The starting design is an 80-residue minibinder against the UPF0102 protein H3C38_18160 from Rhodospirillales. All structures and outcomes here are computed predictions, not measurements.

Target: MTAAARRRAERRGRWSETLCVWSLRLRGWRILARDFASGRGTGAGQVDIIAARWGVLAVIEVKARDTAADALAALSGRQRRRLLRGAEAFLRHRPDLAAHDLRFDLMLVTPGRWPIHVVDAWRDGG

Starting binder: EEVIEISSEEIAEELAKELKKDLEEALDNEDGDKVSVELEPSEDTDEDGNYYLYTLTIKLEDANGEPIEFPNVKIKVPKQ

The predicted pose of the binder on its target:
Amino acid sequence: MTAAARRRAERRGRWSETLCVWSLRLRGWRILARDFASGRGTGAGQVDIIAARWGVLAVIEVKARDTAADALAALSGRQRRRLLRGAEAFLRHRPDLAAHDLRFDLMLVTPGRWPIHVVDAWRDGG
Amino acid sequence: EEVIEISSEEIAEELAKELKKDLEEALDNEDGDKVSVELEPSEDTDEDGNYYLYTLTIKLEDANGEPIEFPNVKIKVPKQ
């Protein structure tokens, strides 16, 4: 990978997350956190976006995939557990949100498309 | 395809300006990238006649002049 290609990929990543945040804001979501770190080893297993709307607390993972099925297949059990722990850590800091319905969503990003919000993409414990 | 409802044209224009600013910050304008965010009336009509329809267009060129493509976003504003 060339340095120019790496820089282009990094810019697209920043743009994609910004578009995800704006897609949520335009639909009435309040953005509570971006890149939330849940403990020692900061950066590993970070939660991409935490947002709230009308009694729902959504923990949202941003994936560069064309379909929800591909994104879910790429989301390992280890990553799902880390996202759950991230949500729990966030709620320890925000007990005022404890009554919200916790939900795990995906947002799919592809070049040239507005992000697709996949609501309730997976559940802890099934 | 999803159409985003915004309560007025003025609010839609303010959001377009904020979006442009956020995208410019995400690009770290150090590289001279160009961002345009435009809100334009749509030629489509609302079937029930209850909404004005707009298209939000995002255009980006990086410092090398290479475009980053985005589809247009459809917006509806209640007639009031």

The binder's first helix lies along a helical stretch of the target. Binder L15, E18, L19 and D22 gather around target W22, while binder L23, L27, V35, I58, L60 and F70 surround target W15. The fourth strand runs past the target loop from P111 to W114, and acidic side chains pair with target R11, R25 and R27. Each variant is made from the best design so far, called the template, and compared with it.

## Variant 1: L23K, L60T, E69R

With L23K, L60T and E69R, the binder is likely much looser than the template. In the template, binder L23 packs against target W15 and T18, L60 also rests on W15, and E69 only grazes the target loop. The variant has no reliable modelled pose, so its contacts cannot be read. Replacing two leucines with polar residues may spoil the surface that receives W15, but the three effects cannot be separated.

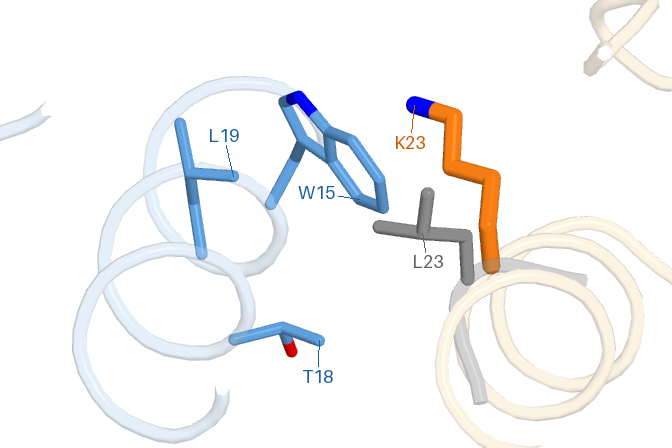
Binder L23K with target W15, T18 and L19, showing the old side chain in gray, the new one in orange and target residues in blue. These views use one predicted model apiece and draw its polar contacts as dashes; the discussion ignores those that don't recur across predictions.

## Variant 2: L23K, E69Q

Adding L23K and E69Q should make binding weaker, and again no pose can be trusted. Both variants so far put a lysine where binder L23 meets target W15 and T18. Burying a charge is costly, and this face of the target is already rich in arginine, so L23K is the natural suspect, although position 69 changes too. The starting design remains the template.

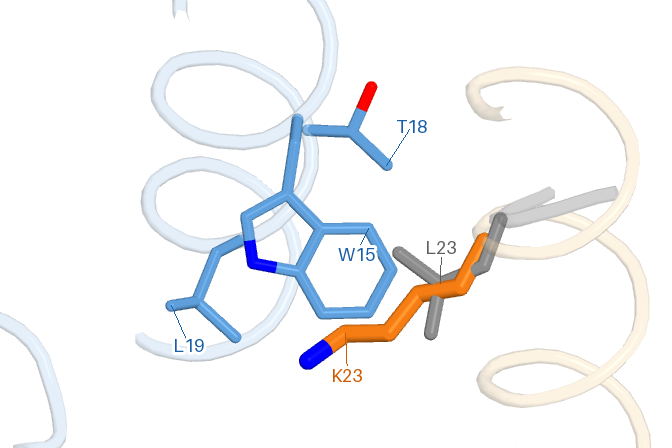
Binder L23K beside target W15, T18 and L19.

## Variant 3: A26E, E66Q

A26E and E66Q are predicted to leave binding about as it is. Binder A26 makes a backbone hydrogen bond to target R14, whereas the glutamate packs against target W15 and T18 and hydrogen-bonds to T18. Position 66 has no lasting contact in either form. The new contacts bring no net benefit, and neither mutation is kept.

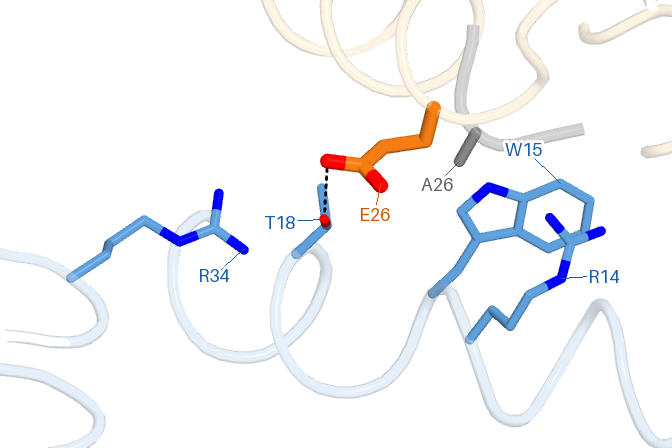
Binder A26E with target R14, W15, T18 and R34.

## Variant 4: E2P, E69N, P71V

Introducing E2P, E69N and P71V increases the predicted affinity. Where binder E69 hardly reached the target, the asparagine packs against target W15 and P111 and hydrogen-bonds to the backbone of G112. Binder V71 keeps the proline's contacts with target G112, R113 and W114.

Some contacts go: binder P2 cannot make the salt bridge to target R27, and binder L15, E18 and F70 lose touch with target L26, R25 and L19, respectively. A better fit of the fourth strand against the loop plausibly outweighs these losses, though no single mutation can be credited. All three enter the template.

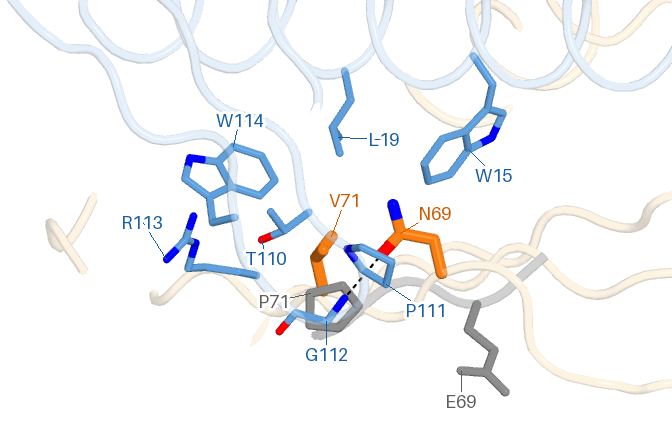
Binder P71V and E69N with target W15, L19 and the loop from T110 to W114.

## Variant 5: E18L, N72L

The binder carrying E18L and N72L is likely on par with the template. At binder position 18, leucine packs against target W22 just as glutamate does, while position 72 trades a glancing touch on target W114 for one on G112. Extra hydrophobicity seems to achieve little when it finds no new surface to cover. The template is unchanged.

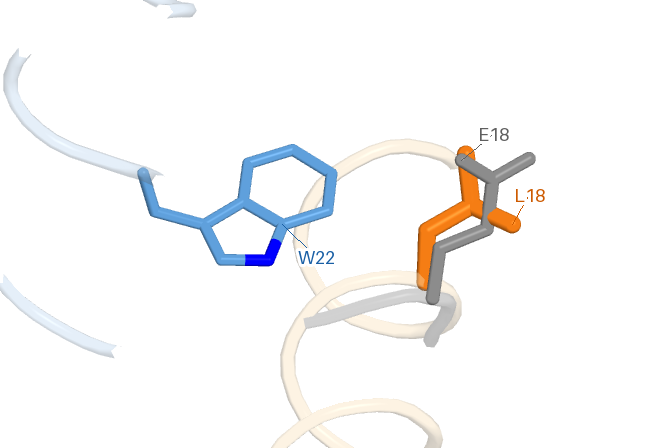
Binder E18L against target W22.

## Variant 6: E18M, L27Y, L60T

Adding E18M, L27Y and L60T should make no real difference to binding. Binder M18 still rests on target W22, and T60 on target W15. The tyrosine lies against target R11, leaving the leucine's place on R12 and W15. Binder A26 also stops packing on target R14, and N69 loses its hydrogen bond to target G112.

The contacts do not explain why these losses cost so little. L60T is tolerated here, which adds to the suspicion of L23K in variant 1. Nothing is carried forward.

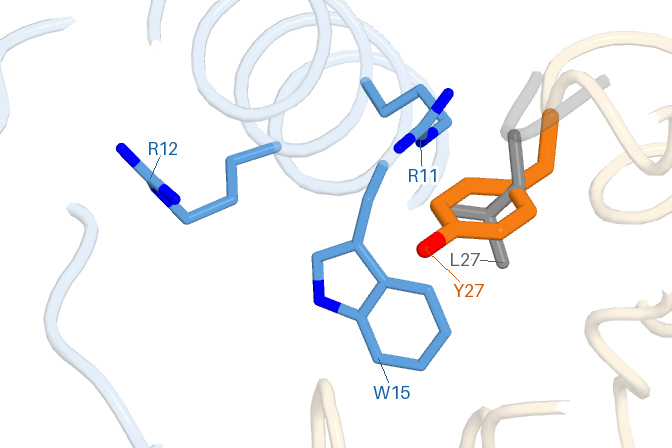
Binder L27Y with target R11, R12 and W15.

## Variant 7: E30Q, L60F, N69I

E30Q, L60F and N69I together weaken predicted binding. Neutralizing binder E30 removes its salt bridge with target R11. Binder I69 packs against target R12 and W15, but has no polar group to replace the asparagine's hydrogen bond to G112. The bulkier F60 stays on W15, and binder E1 gains a salt bridge with target R113. The lost polar contacts or crowding at position 60 could be responsible, and the variant is set aside.

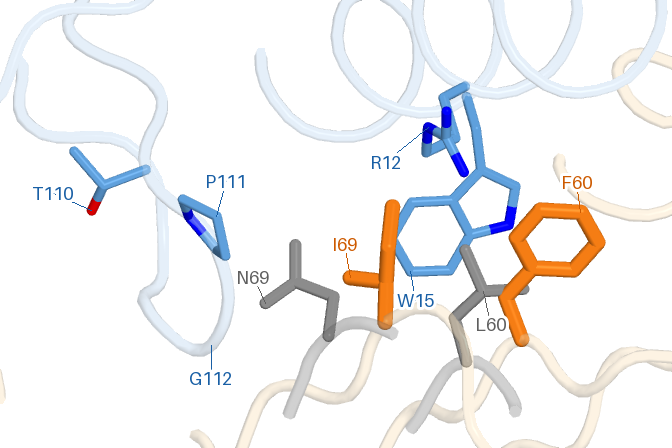
Binder N69I and L60F with target R12, W15, T110, P111 and G112.

## Variant 8: L15Y

Introducing L15Y raises the predicted affinity. In the template, binder L15 reaches only target W22, while the tyrosine spans W22 and L26. Binder E18 also regains its salt bridge with target R25. As the only mutation, L15Y earns the credit, probably because its broad ring covers more of this hydrophobic patch. It joins the template.

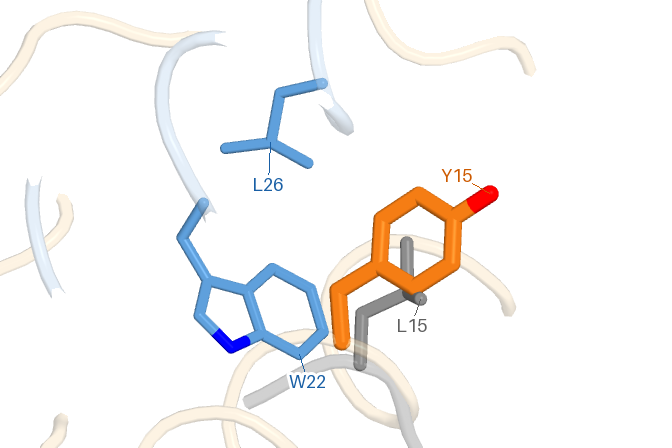
Binder L15Y with target W22 and L26.

## Variant 9: E1F, A26S, F70Y

With E1F, A26S and F70Y, the binder is likely looser than the template. Binder F1 packs against target R113, which the glutamate only brushed, and Y70 gains a backbone-to-backbone hydrogen bond with target G112. Binder S26 retains the alanine's packing and backbone hydrogen bond with target R14.

The salt bridge from binder E18 to target R25 is lost, but variant 4 improved despite the same loss, so the contacts offer no clear explanation. The template stays.

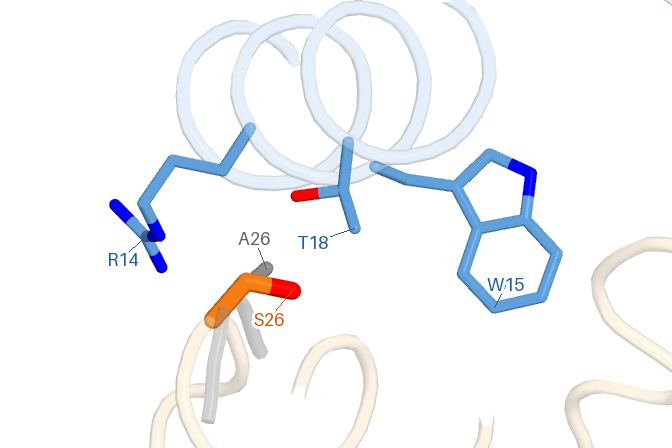
Binder A26S with target R14, W15 and T18.

## Variant 10: A26W, D31Y

Adding A26W and D31Y should make binding much weaker. Binder W26 packs against target R14 but lacks the backbone hydrogen bond, and neighbouring L27 comes off target W15. Binder Y31 gives up the aspartate's salt bridge with target R11 for packing and a hydrogen bond with R7. The large indole may disturb how the helices meet, and the lost charge pair may add to the damage. Both mutations are dropped.

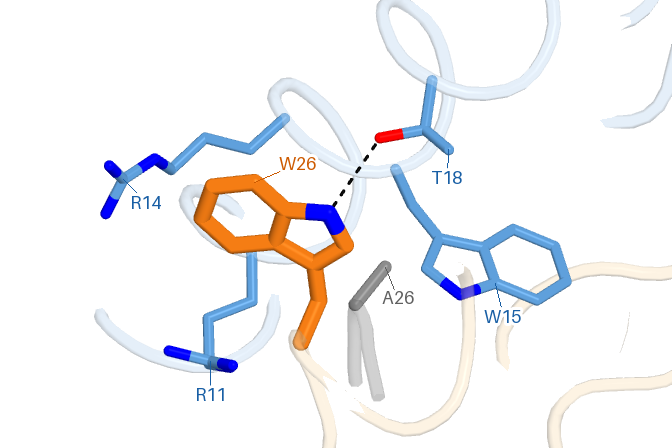
Binder A26W with target R11, R14, W15 and T18.

## Variant 11: L23A

L23A alone greatly weakens predicted binding. Binder L23 packs against target W15, T18 and L19, whereas alanine scarcely reaches T18. Binder L27 loses W15 as well. New contacts from binder D33 to target R11, including a salt bridge, and from binder V71 to target L19 do not compensate. Taken with the lysine variants, this suggests that position 23 needs both bulk and hydrophobicity. The leucine stays.

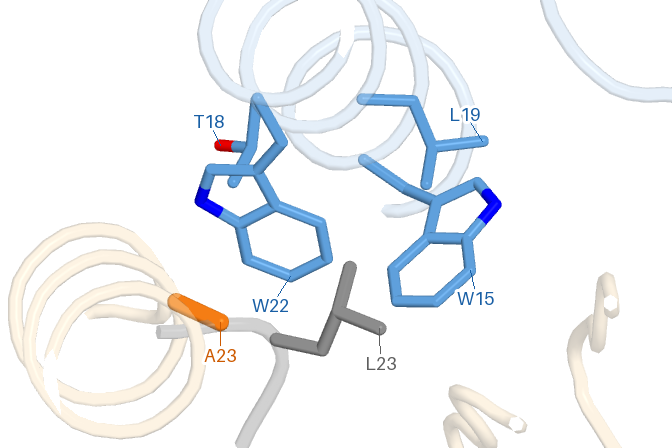
Binder L23A with target W15, T18, L19 and W22.

## Variant 12: E18D, A26F

Introducing E18D and A26F sharply lowers the predicted affinity. The shorter D18 still touches target W22 but loses the salt bridge with R25, which binder D22 takes up. Binder F26 packs against target R14 and T18 without the backbone hydrogen bond, and L27 again leaves target W15.

The resemblance to variant 10 suggests that a rigid aromatic ring fits poorly at position 26, where a flexible glutamate was tolerated. Neither ring is tested alone, however. The template is retained.

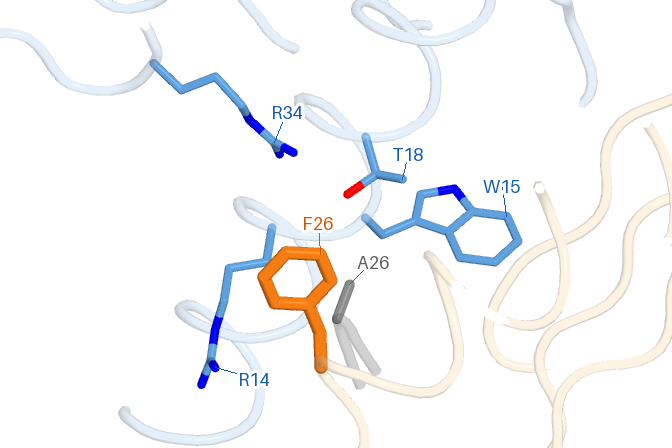
Binder A26F with target R14, W15, T18 and R34.

## Variant 13: L27V, D28G

The binder with L27V and D28G is likely tighter than the template. Binder V27 packs against target W15, as the leucine does, and G28 gives up the aspartate's faint contact with target R14. The contacts leave the gain unexplained, although a compact valine or a flexible glycine could help the end of the helix settle. Both mutations pass into the template.

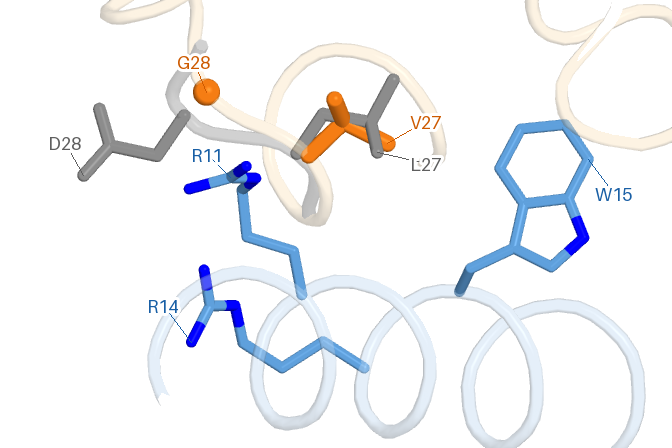
Binder L27V and D28G with target R11, R14 and W15.

## Variant 14: E18Q

Adding E18Q should leave binding essentially the same. In the current template, binder E18 packs against target W22 without a salt bridge. Glutamine preserves that packing, while binder D22 pairs with target R25. The charge at position 18 therefore appears dispensable, in line with the leucine and methionine variants. The mutation is not kept.

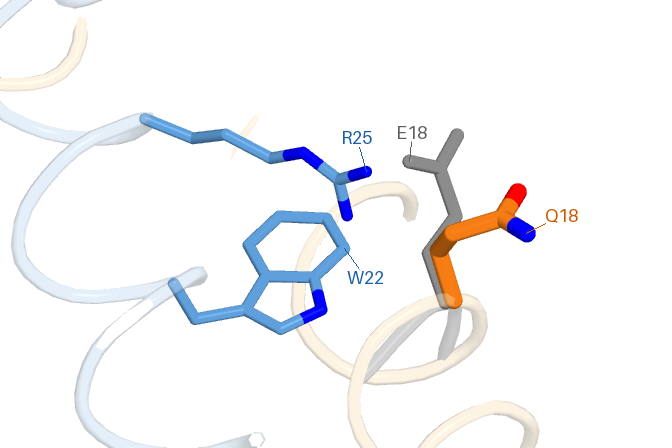
Binder E18Q with target W22 and R25.

## Variant 15: P2D, L60I, F70Y

P2D, L60I and F70Y leave predicted binding roughly where it is. Binder I60 takes the leucine's place on target W15, while positions 2 and 70 touch the target only lightly before and after. Binder A26 and I68 gain contact with W15 as V35 and I58 lose it, and binder D31 packs against target R11. Packing seems to be redistributed with no net gain, and the template stands.

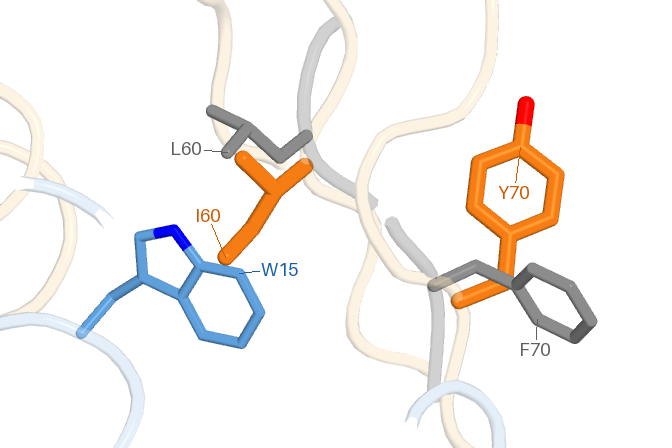
Binder F70Y and L60I with target W15.

## Variant 16: D22E, L23F, D33E

Introducing D22E, L23F and D33E leaves the predicted affinity about unchanged. Binder E22 keeps the aspartate's hydrogen bond to target W22, packs against T18 and W22, and forms salt bridges with R25 and R34. Binder E33 turns a faint touch on target R11 into a salt bridge. F23 covers target W15, T18 and L19 as leucine does, consistent with a need for hydrophobic bulk, although binder V35 leaves W15.

More salt bridges need not mean tighter predicted binding, perhaps because exposed charges are already well solvated by water. None of the mutations is adopted.

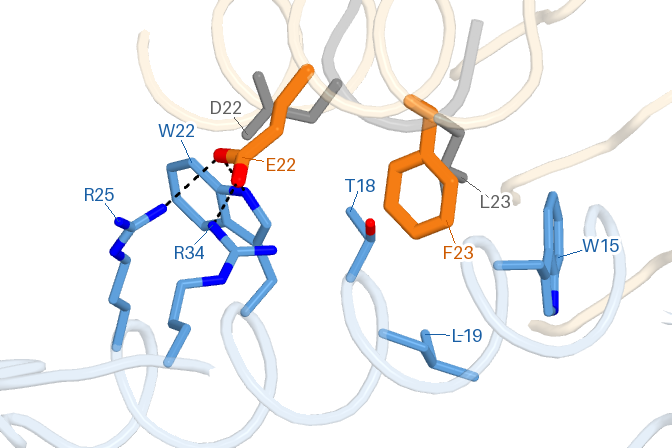
Binder D22E and L23F with target W15, T18, L19, W22, R25 and R34.

## Variant 17: L19M, D33E, N72S

With L19M, D33E and N72S, the binder is likely tighter than the template. Binder L19 touches target W22, while the longer methionine reaches both W22 and L26. Binder E33 now forms a salt bridge with target R12, and position 72 remains marginal. Binder E30 pairs with target R11, D22 packs against target W22, and I4 shifts from target W114 to R27, while binder L23 loses target L19.

Wider coverage of W22 and L26 echoes L15Y and may explain the gain, but the added charge pairs could contribute too. All three mutations are kept.

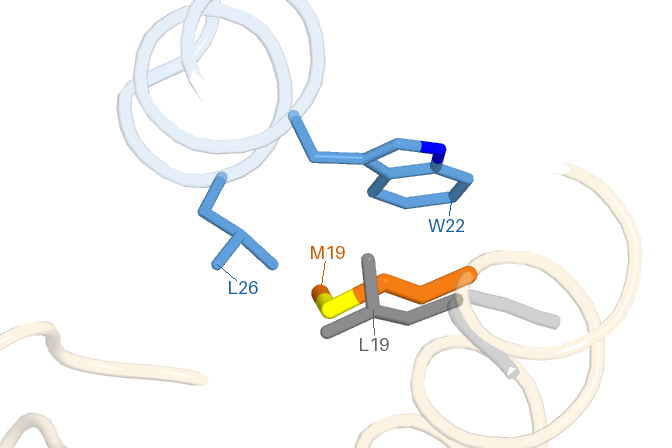
Binder L19M with target W22 and L26.

## The final design

Variant 17 is the best design overall, combining E2P, L15Y, L19M, L27V, D28G, D33E, E69N, P71V and N72S. It is predicted to bind far more tightly than the starting design, and its interface is modelled with confidence.

Final binder: EPVIEISSEEIAEEYAKEMKKDLEEAVGNEDGEKVSVELEPSEDTDEDGNYYLYTLTIKLEDANGEPINFVSVKIKVPKQ

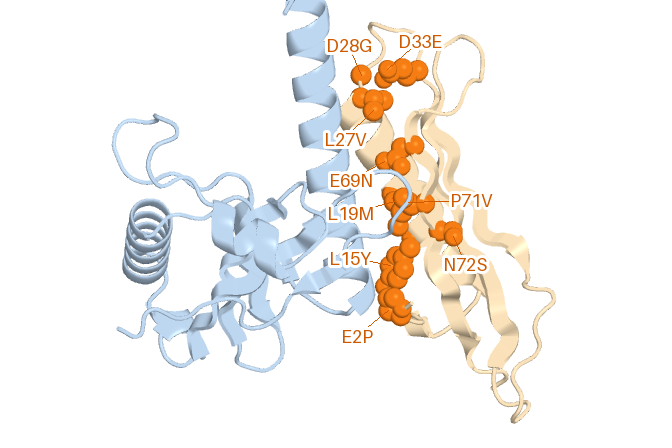
The final complex, with the target in pale blue, the binder in pale orange and side chains that differ from the start as orange spheres.

## What the target wants

The predictions favor hydrophobic cover for the target's tryptophans. Around target W15, binder position 23 needs a substantial nonpolar side chain such as leucine or phenylalanine, supported by V27, V35, I58 and L60. At target W22 and L26, the favored residues reach both, as binder Y15 and M19 do, with D22 hydrogen-bonding to W22. Along the target loop, the best design uses binder N69 to hydrogen-bond to the G112 backbone, and V71 and V73 to pack against W114.

At the rim, the predictions favor keeping acidic binder residues at 30, 31 and 33, facing target R8, R11 and R12, although extra salt bridges do not guarantee a gain. Binder position 18 accepts several side chains that rest on W22. Alanine suits position 26, whose backbone hydrogen-bonds to target R14. The choices to avoid are alanine at binder position 23 and, on the evidence of combined mutations, lysine at 23, aromatic rings at 26 and the removal of the acids facing target R11.